An arginine on one strand of an acetyltransferase from Pontibacillus halophilus marked this binding site, between a helix with an exposed tyrosine and a largely nonpolar pocket. The starting minibinder, 68 residues long, laid its helices beside the arginine and ran its C-terminal tail into the pocket.

Target: METKRLILRYFRREDAKRLQEIYHNKKVASTTTIPYPYTIEDATNWIESHEELIEYGGLIPYAIVLKTENRLIGSISLRIHVGQWKGELAAVIDEEYWGKGYGTEAAKACLDEAFSEKGINKVFAQAIGSNHPSIETIKKIGMKLDGSLRQDLWHDGQFKDVLIFSILKREWESEGN

Starting binder: MTPAELKRAILAEYPDAPTDFVDWLFDFIEYFADRDPETSERLNAFAERLFESGKLRDVIYHNNGKLN

All structures and outcomes here came from computation, and none from experiment. Each step mutated the template, meaning the best design so far.

## Step 1: N68Y

The binder's terminal N68 hydrogen-bonded to target T31 and the A91 backbone, and touched V92. With N68Y, predicted binding was essentially unchanged. The tyrosine lay against target T31, T32 and I128, perhaps making up in surface for the lost hydrogen bonds.

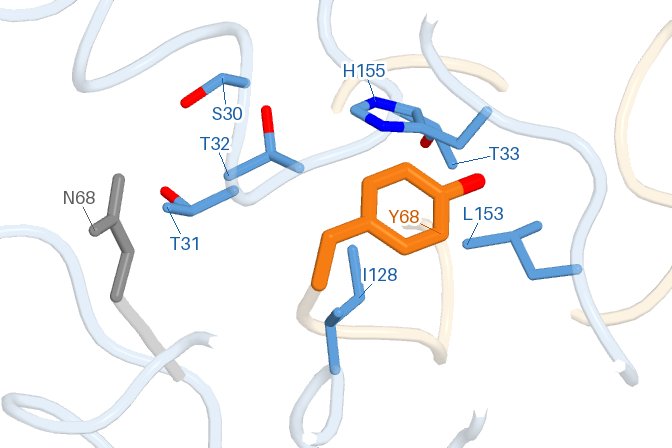
N68Y near target T31, T32 and I128, with the old binder overlaid on the new pose, the old side chain gray, the new one orange and target residues blue. Only one of the repeated predictions is pictured each time, with dashes for its possible hydrogen bonds; only those that persist from model to model count as bonds in the text.

## Step 2: L67I

Binder L67 occupied the pocket formed by target L89, A90, A91, A125 and I138. The L67I variant ranked level with the template. Isoleucine kept most of that packing and the backbone bond to target Q126, suggesting that the pocket tolerated either branching pattern.

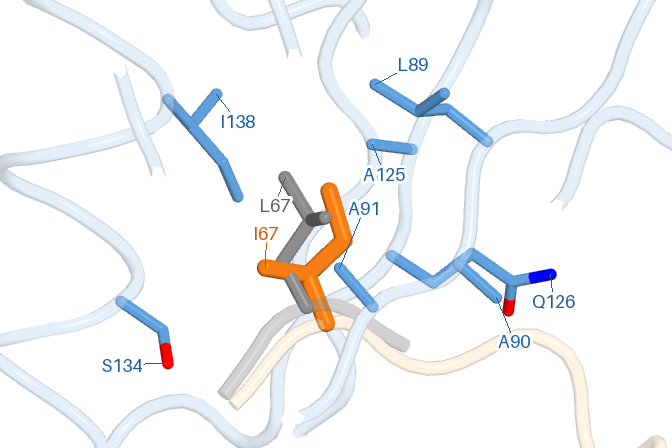
L67I among target L89, A90, A91, A125 and I138.

## Step 3: F21M

F21, on the binder's second helix, rested against target L53. F21M was predicted to bind about as tightly. Methionine leaned on target R79 instead, so the aromatic contact appeared replaceable.

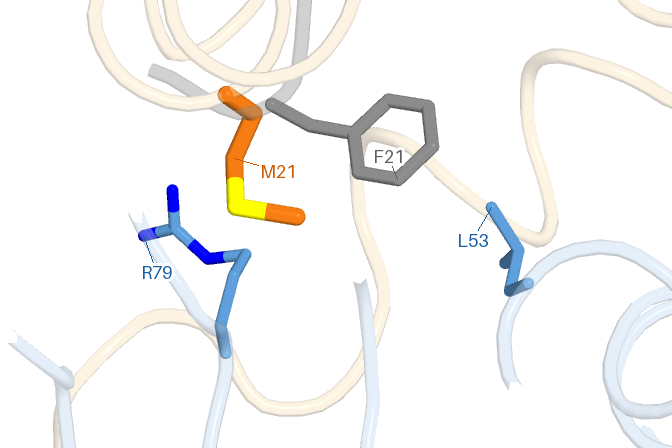
F21M with target L53 and R79.

## Step 4: F46H

On the binder's third helix, F46 covered target S49, E52 and L53. F46H made no appreciable difference to the ranking. Histidine left L53 but hydrogen-bonded to the S49 backbone, plausibly an even trade on this partly polar surface.

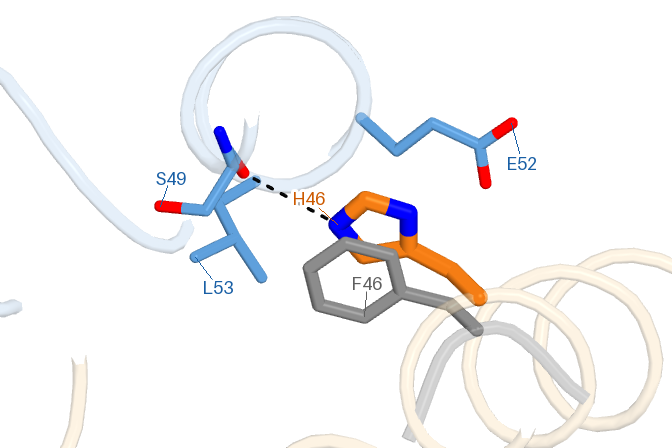
F46H beside target S49, E52 and L53.

## Step 5: N68W

N68W put a large aromatic in place of the binder asparagine that bonded to target T31 and A91. It was neither a better nor a poorer predicted binder. The tryptophan entered the pocket, reaching target A107, T137 and I141, while binder L67 picked up target T32 and I128. The rearranged tail may simply have exchanged one adequate fit for another.

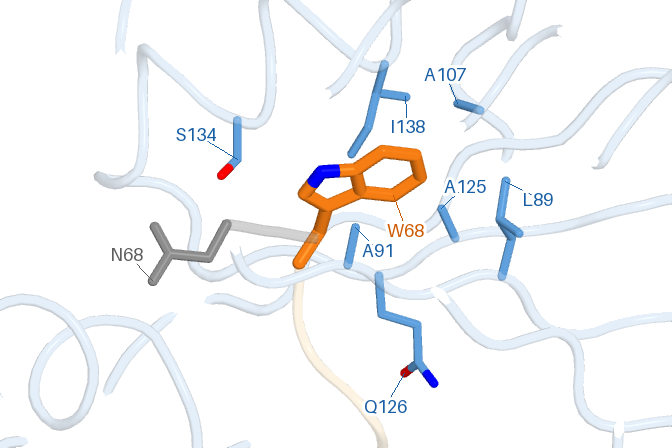
N68W among target L89, A91, A107, A125 and I138.

## Step 6: D58S

D58, on the binder's fourth helix, hydrogen-bonded to target N45 and sat against target D42. D58S was predicted to bind more tightly and became the template. Serine hydrogen-bonded to both residues. Replacing a repulsion between neighbouring carboxylates with a compatible contact probably accounted for the gain.

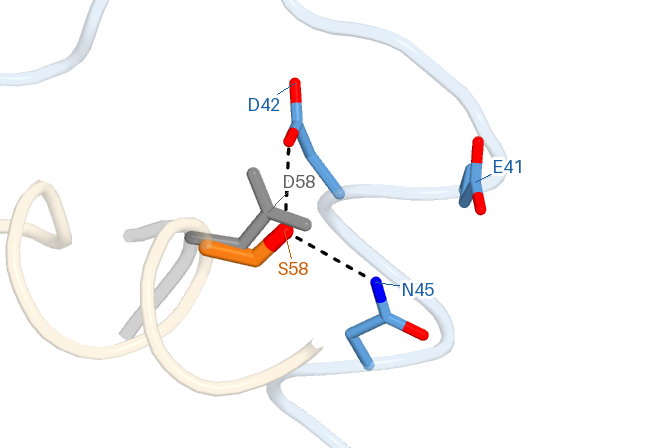
D58S facing target E41, D42 and N45.

## Step 7: W24E

Binder W24 spanned target L53, G58, R79 and H81 and hydrogen-bonded to the I80 backbone. W24E left the ranking where it was, and tryptophan stayed. Glutamate formed a salt bridge with R79 and a hydrogen bond with H81. These may have offset both the lost packing and its closeness to the like-charged target E88.

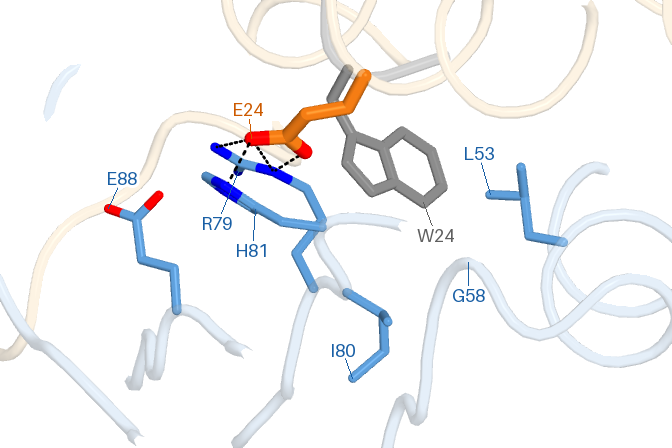
W24E with target L53, R79, H81 and E88.

## Step 8: N68L

In the current template, binder N68 bonded to target T31 and the A91 and I93 backbones, and touched V92 and W98. Predicted binding held steady with N68L. Leucine lay against T31, V92 and W98 and kept the backbone bond to A91, suggesting that the terminal side chain did not need to be polar.

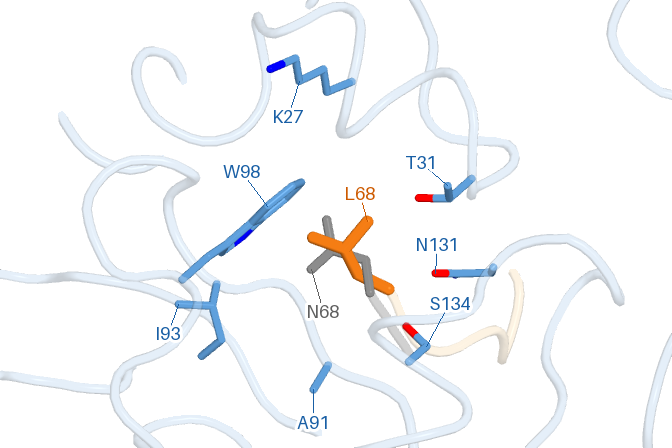
N68L near target T31, A91, I93 and W98.

## Step 9: S58Q

S58Q lengthened the binder side chain that hydrogen-bonded to target D42 and N45. The result was a poorer predicted binder, and serine was retained. Glutamine touched only D42 and made neither bond, while the binder's tail lost backbone bonds to target A91 and Q126. A long, flexible amide probably fitted this close approach less well.

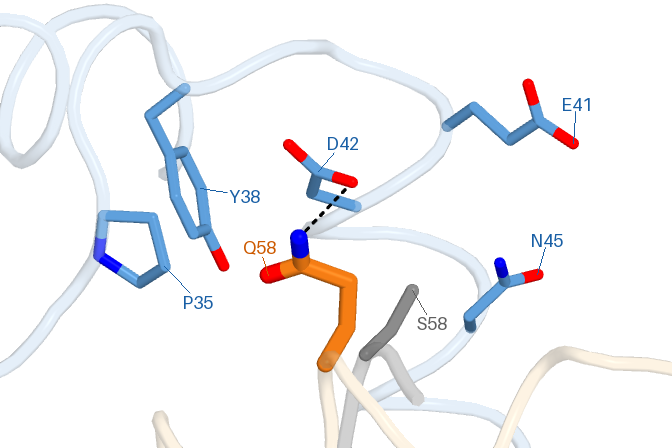
S58Q near target Y38, D42 and N45.

## Step 10: N63D/N64S

At the start of the binder's tail, N63 touched target T32 and I34, and N64 hydrogen-bonded to T33. N63D/N64S ranked better, and both mutations were carried forward. D63 formed a salt bridge and a backbone hydrogen bond with target R79, while S64 stayed against T33. Charge complementarity may have helped, but neither mutation was tested alone.

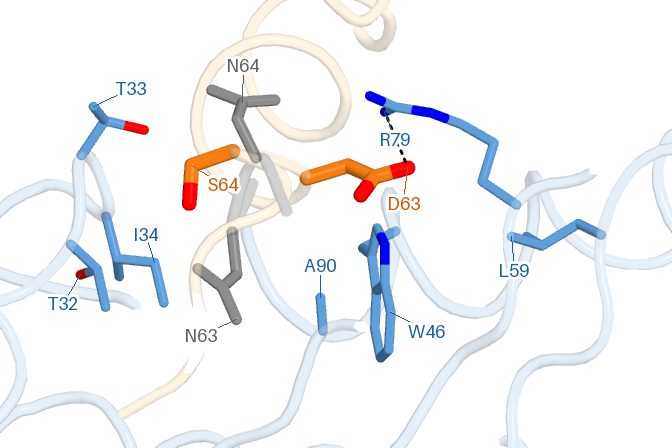
N63D/N64S with target T32, T33, I34, W46 and R79.

## Step 11: F28E

F28, on the binder's second helix, lay across target Y56, G57, G58 and V82. F28E gave a better predicted binder, which took over as the template. Glutamate still touched Y56 and V82, and now hydrogen-bonded to Y56 and the V82 backbone. Binder W24 and F32 also closed on Y56. This patch apparently offered polar partners that phenylalanine could not use, and the gain came even though the salt bridge from binder D63 to target R79 lapsed.

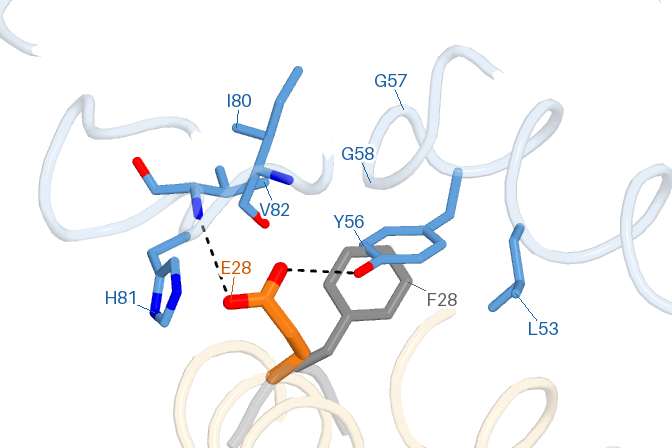
F28E beside target Y56, G58 and V82.

## Step 12: Y31A

Binder Y31 touched only target G83. Trimming it with Y31A had no evident effect on predicted binding. Alanine made no lasting contact, so the ring had probably contributed little.

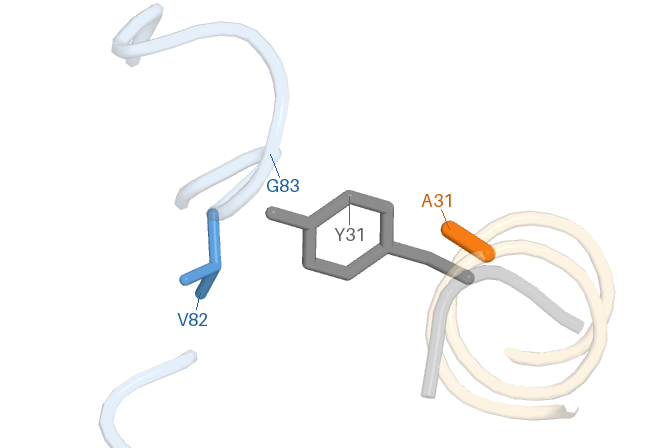
Y31A near target V82 and G83.

## Step 13: L67F

L67F enlarged the binder residue held among target L89, A90, A91, A125 and I138. The variant ranked alongside the template. Phenylalanine kept those neighbours and added target T137, while binder D20 lost its salt bridge to target R79. The pocket seemed to have room for a ring without rewarding it.

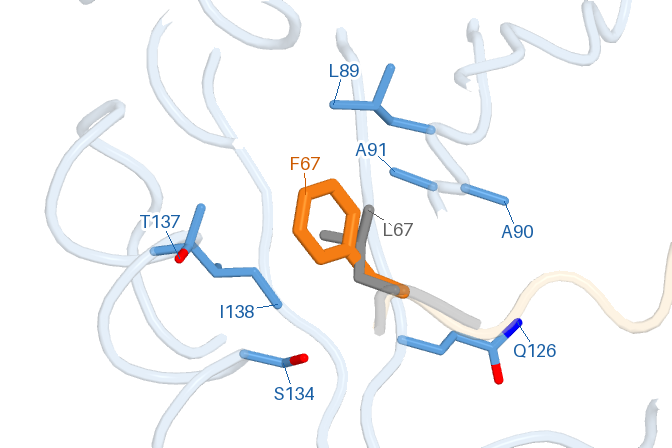
L67F among target L89, A91, T137 and I138.

## Step 14: K66V

K66, in the binder's tail, leaned on target Q126. Predicted binding was much the same with K66V. Valine only grazed Q126 and nearby residues, suggesting that neither the lysine's length nor its charge mattered much.

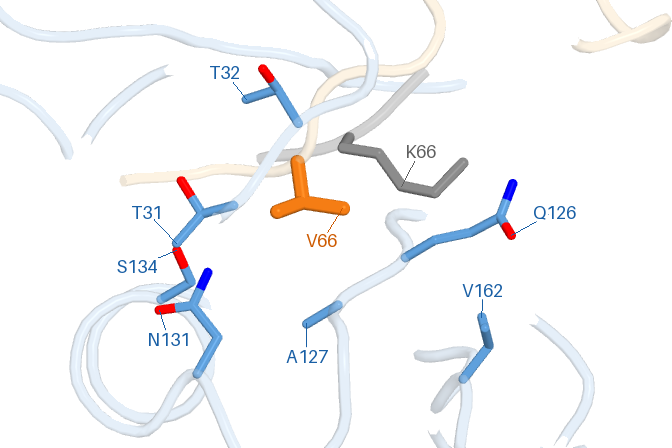
K66V near target T31, T32, Q126 and N131.

## Step 15: G65W

Binder G65 made only glancing contact with target E88, L89, A90 and Q126. G65W ranked no better and no worse. The tryptophan merely brushed target T33, so its bulk apparently found no surface to use.

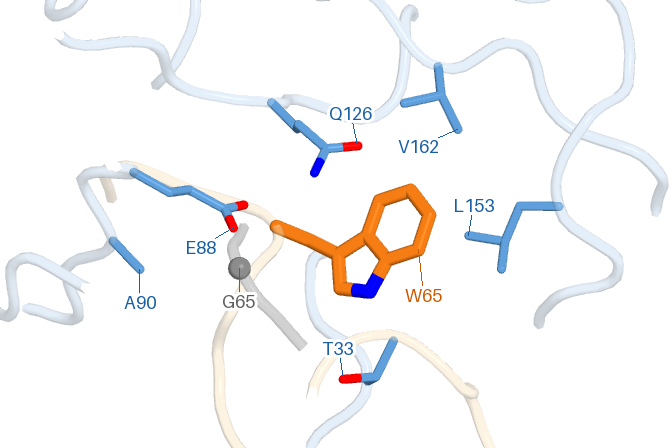
G65W with target T33, E88, A90 and Q126.

## Step 16: F46Y/S58L

Binder F46 covered target S49, E52 and L53, and binder S58 bonded to target D42 and N45. F46Y/S58L was predicted to bind about as well as the template, which was kept. Tyrosine preserved the packing and added a hydrogen bond to the S49 backbone. Leucine gave up serine's bonds and touched target P35, D42 and W46. That packing may have compensated in a way glutamine had not, but the two mutations' effects could not be separated.

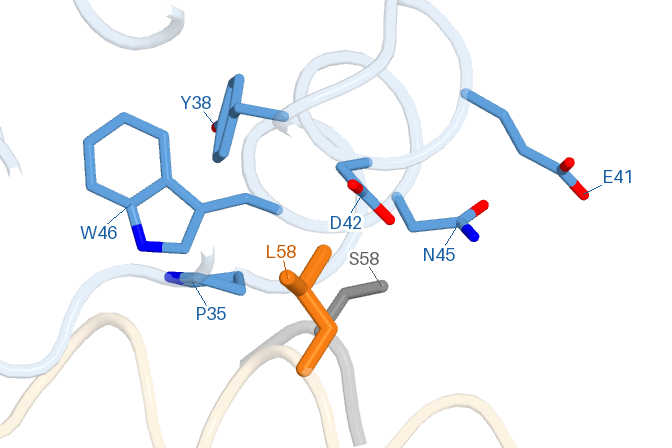
S58L near target P35, D42, N45 and W46.

## The final design

The best design was the template from step 11, carrying F28E/D58S/N63D/N64S. It ranked far better than the starting binder, and its interface was predicted with confidence.

Final binder: MTPAELKRAILAEYPDAPTDFVDWLFDEIEYFADRDPETSERLNAFAERLFESGKLRSVIYHDSGKLN

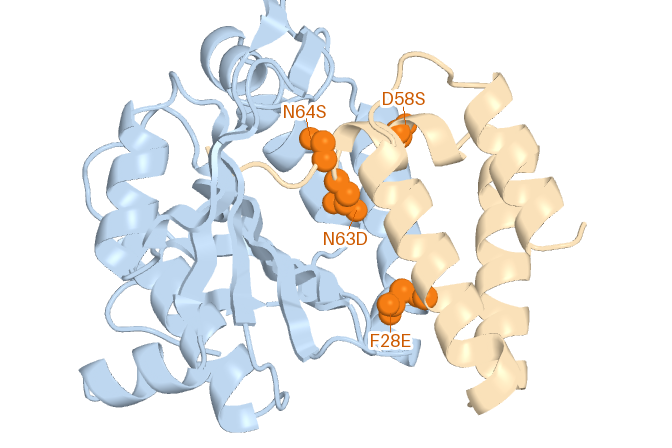
The final complex, with the target pale blue, the binder pale orange and the side chains that differ from the start as orange spheres.

## What the target wants

The predictions favored matching the target's polar groups over adding bulk. Opposite target D42 and N45, they favored a small, uncharged hydrogen-bonding residue, serine, at binder position 58. Aspartate and glutamine were the residues to avoid, while leucine was tolerated in the company of F46Y. Beside target Y56 and V82, they favored glutamate at binder position 28, which both packed and hydrogen-bonded. Near target W46, R79 and T33, they favored binder D63 and S64 as a pair.

The rest of the modelled interface was carried by binder W24 and D20 around target R79, F46 on the helix bearing target L53, H62 against target Y23, Y38 and W46, and L67 in the pocket. Leucine, isoleucine and phenylalanine all served at position 67. Position 46 accepted a more polar ring, and position 24 accepted glutamate. Binder positions 21, 31, 65, 66 and 68 were indifferent to the substitutions tried, and large aromatics in the tail brought no predicted gain.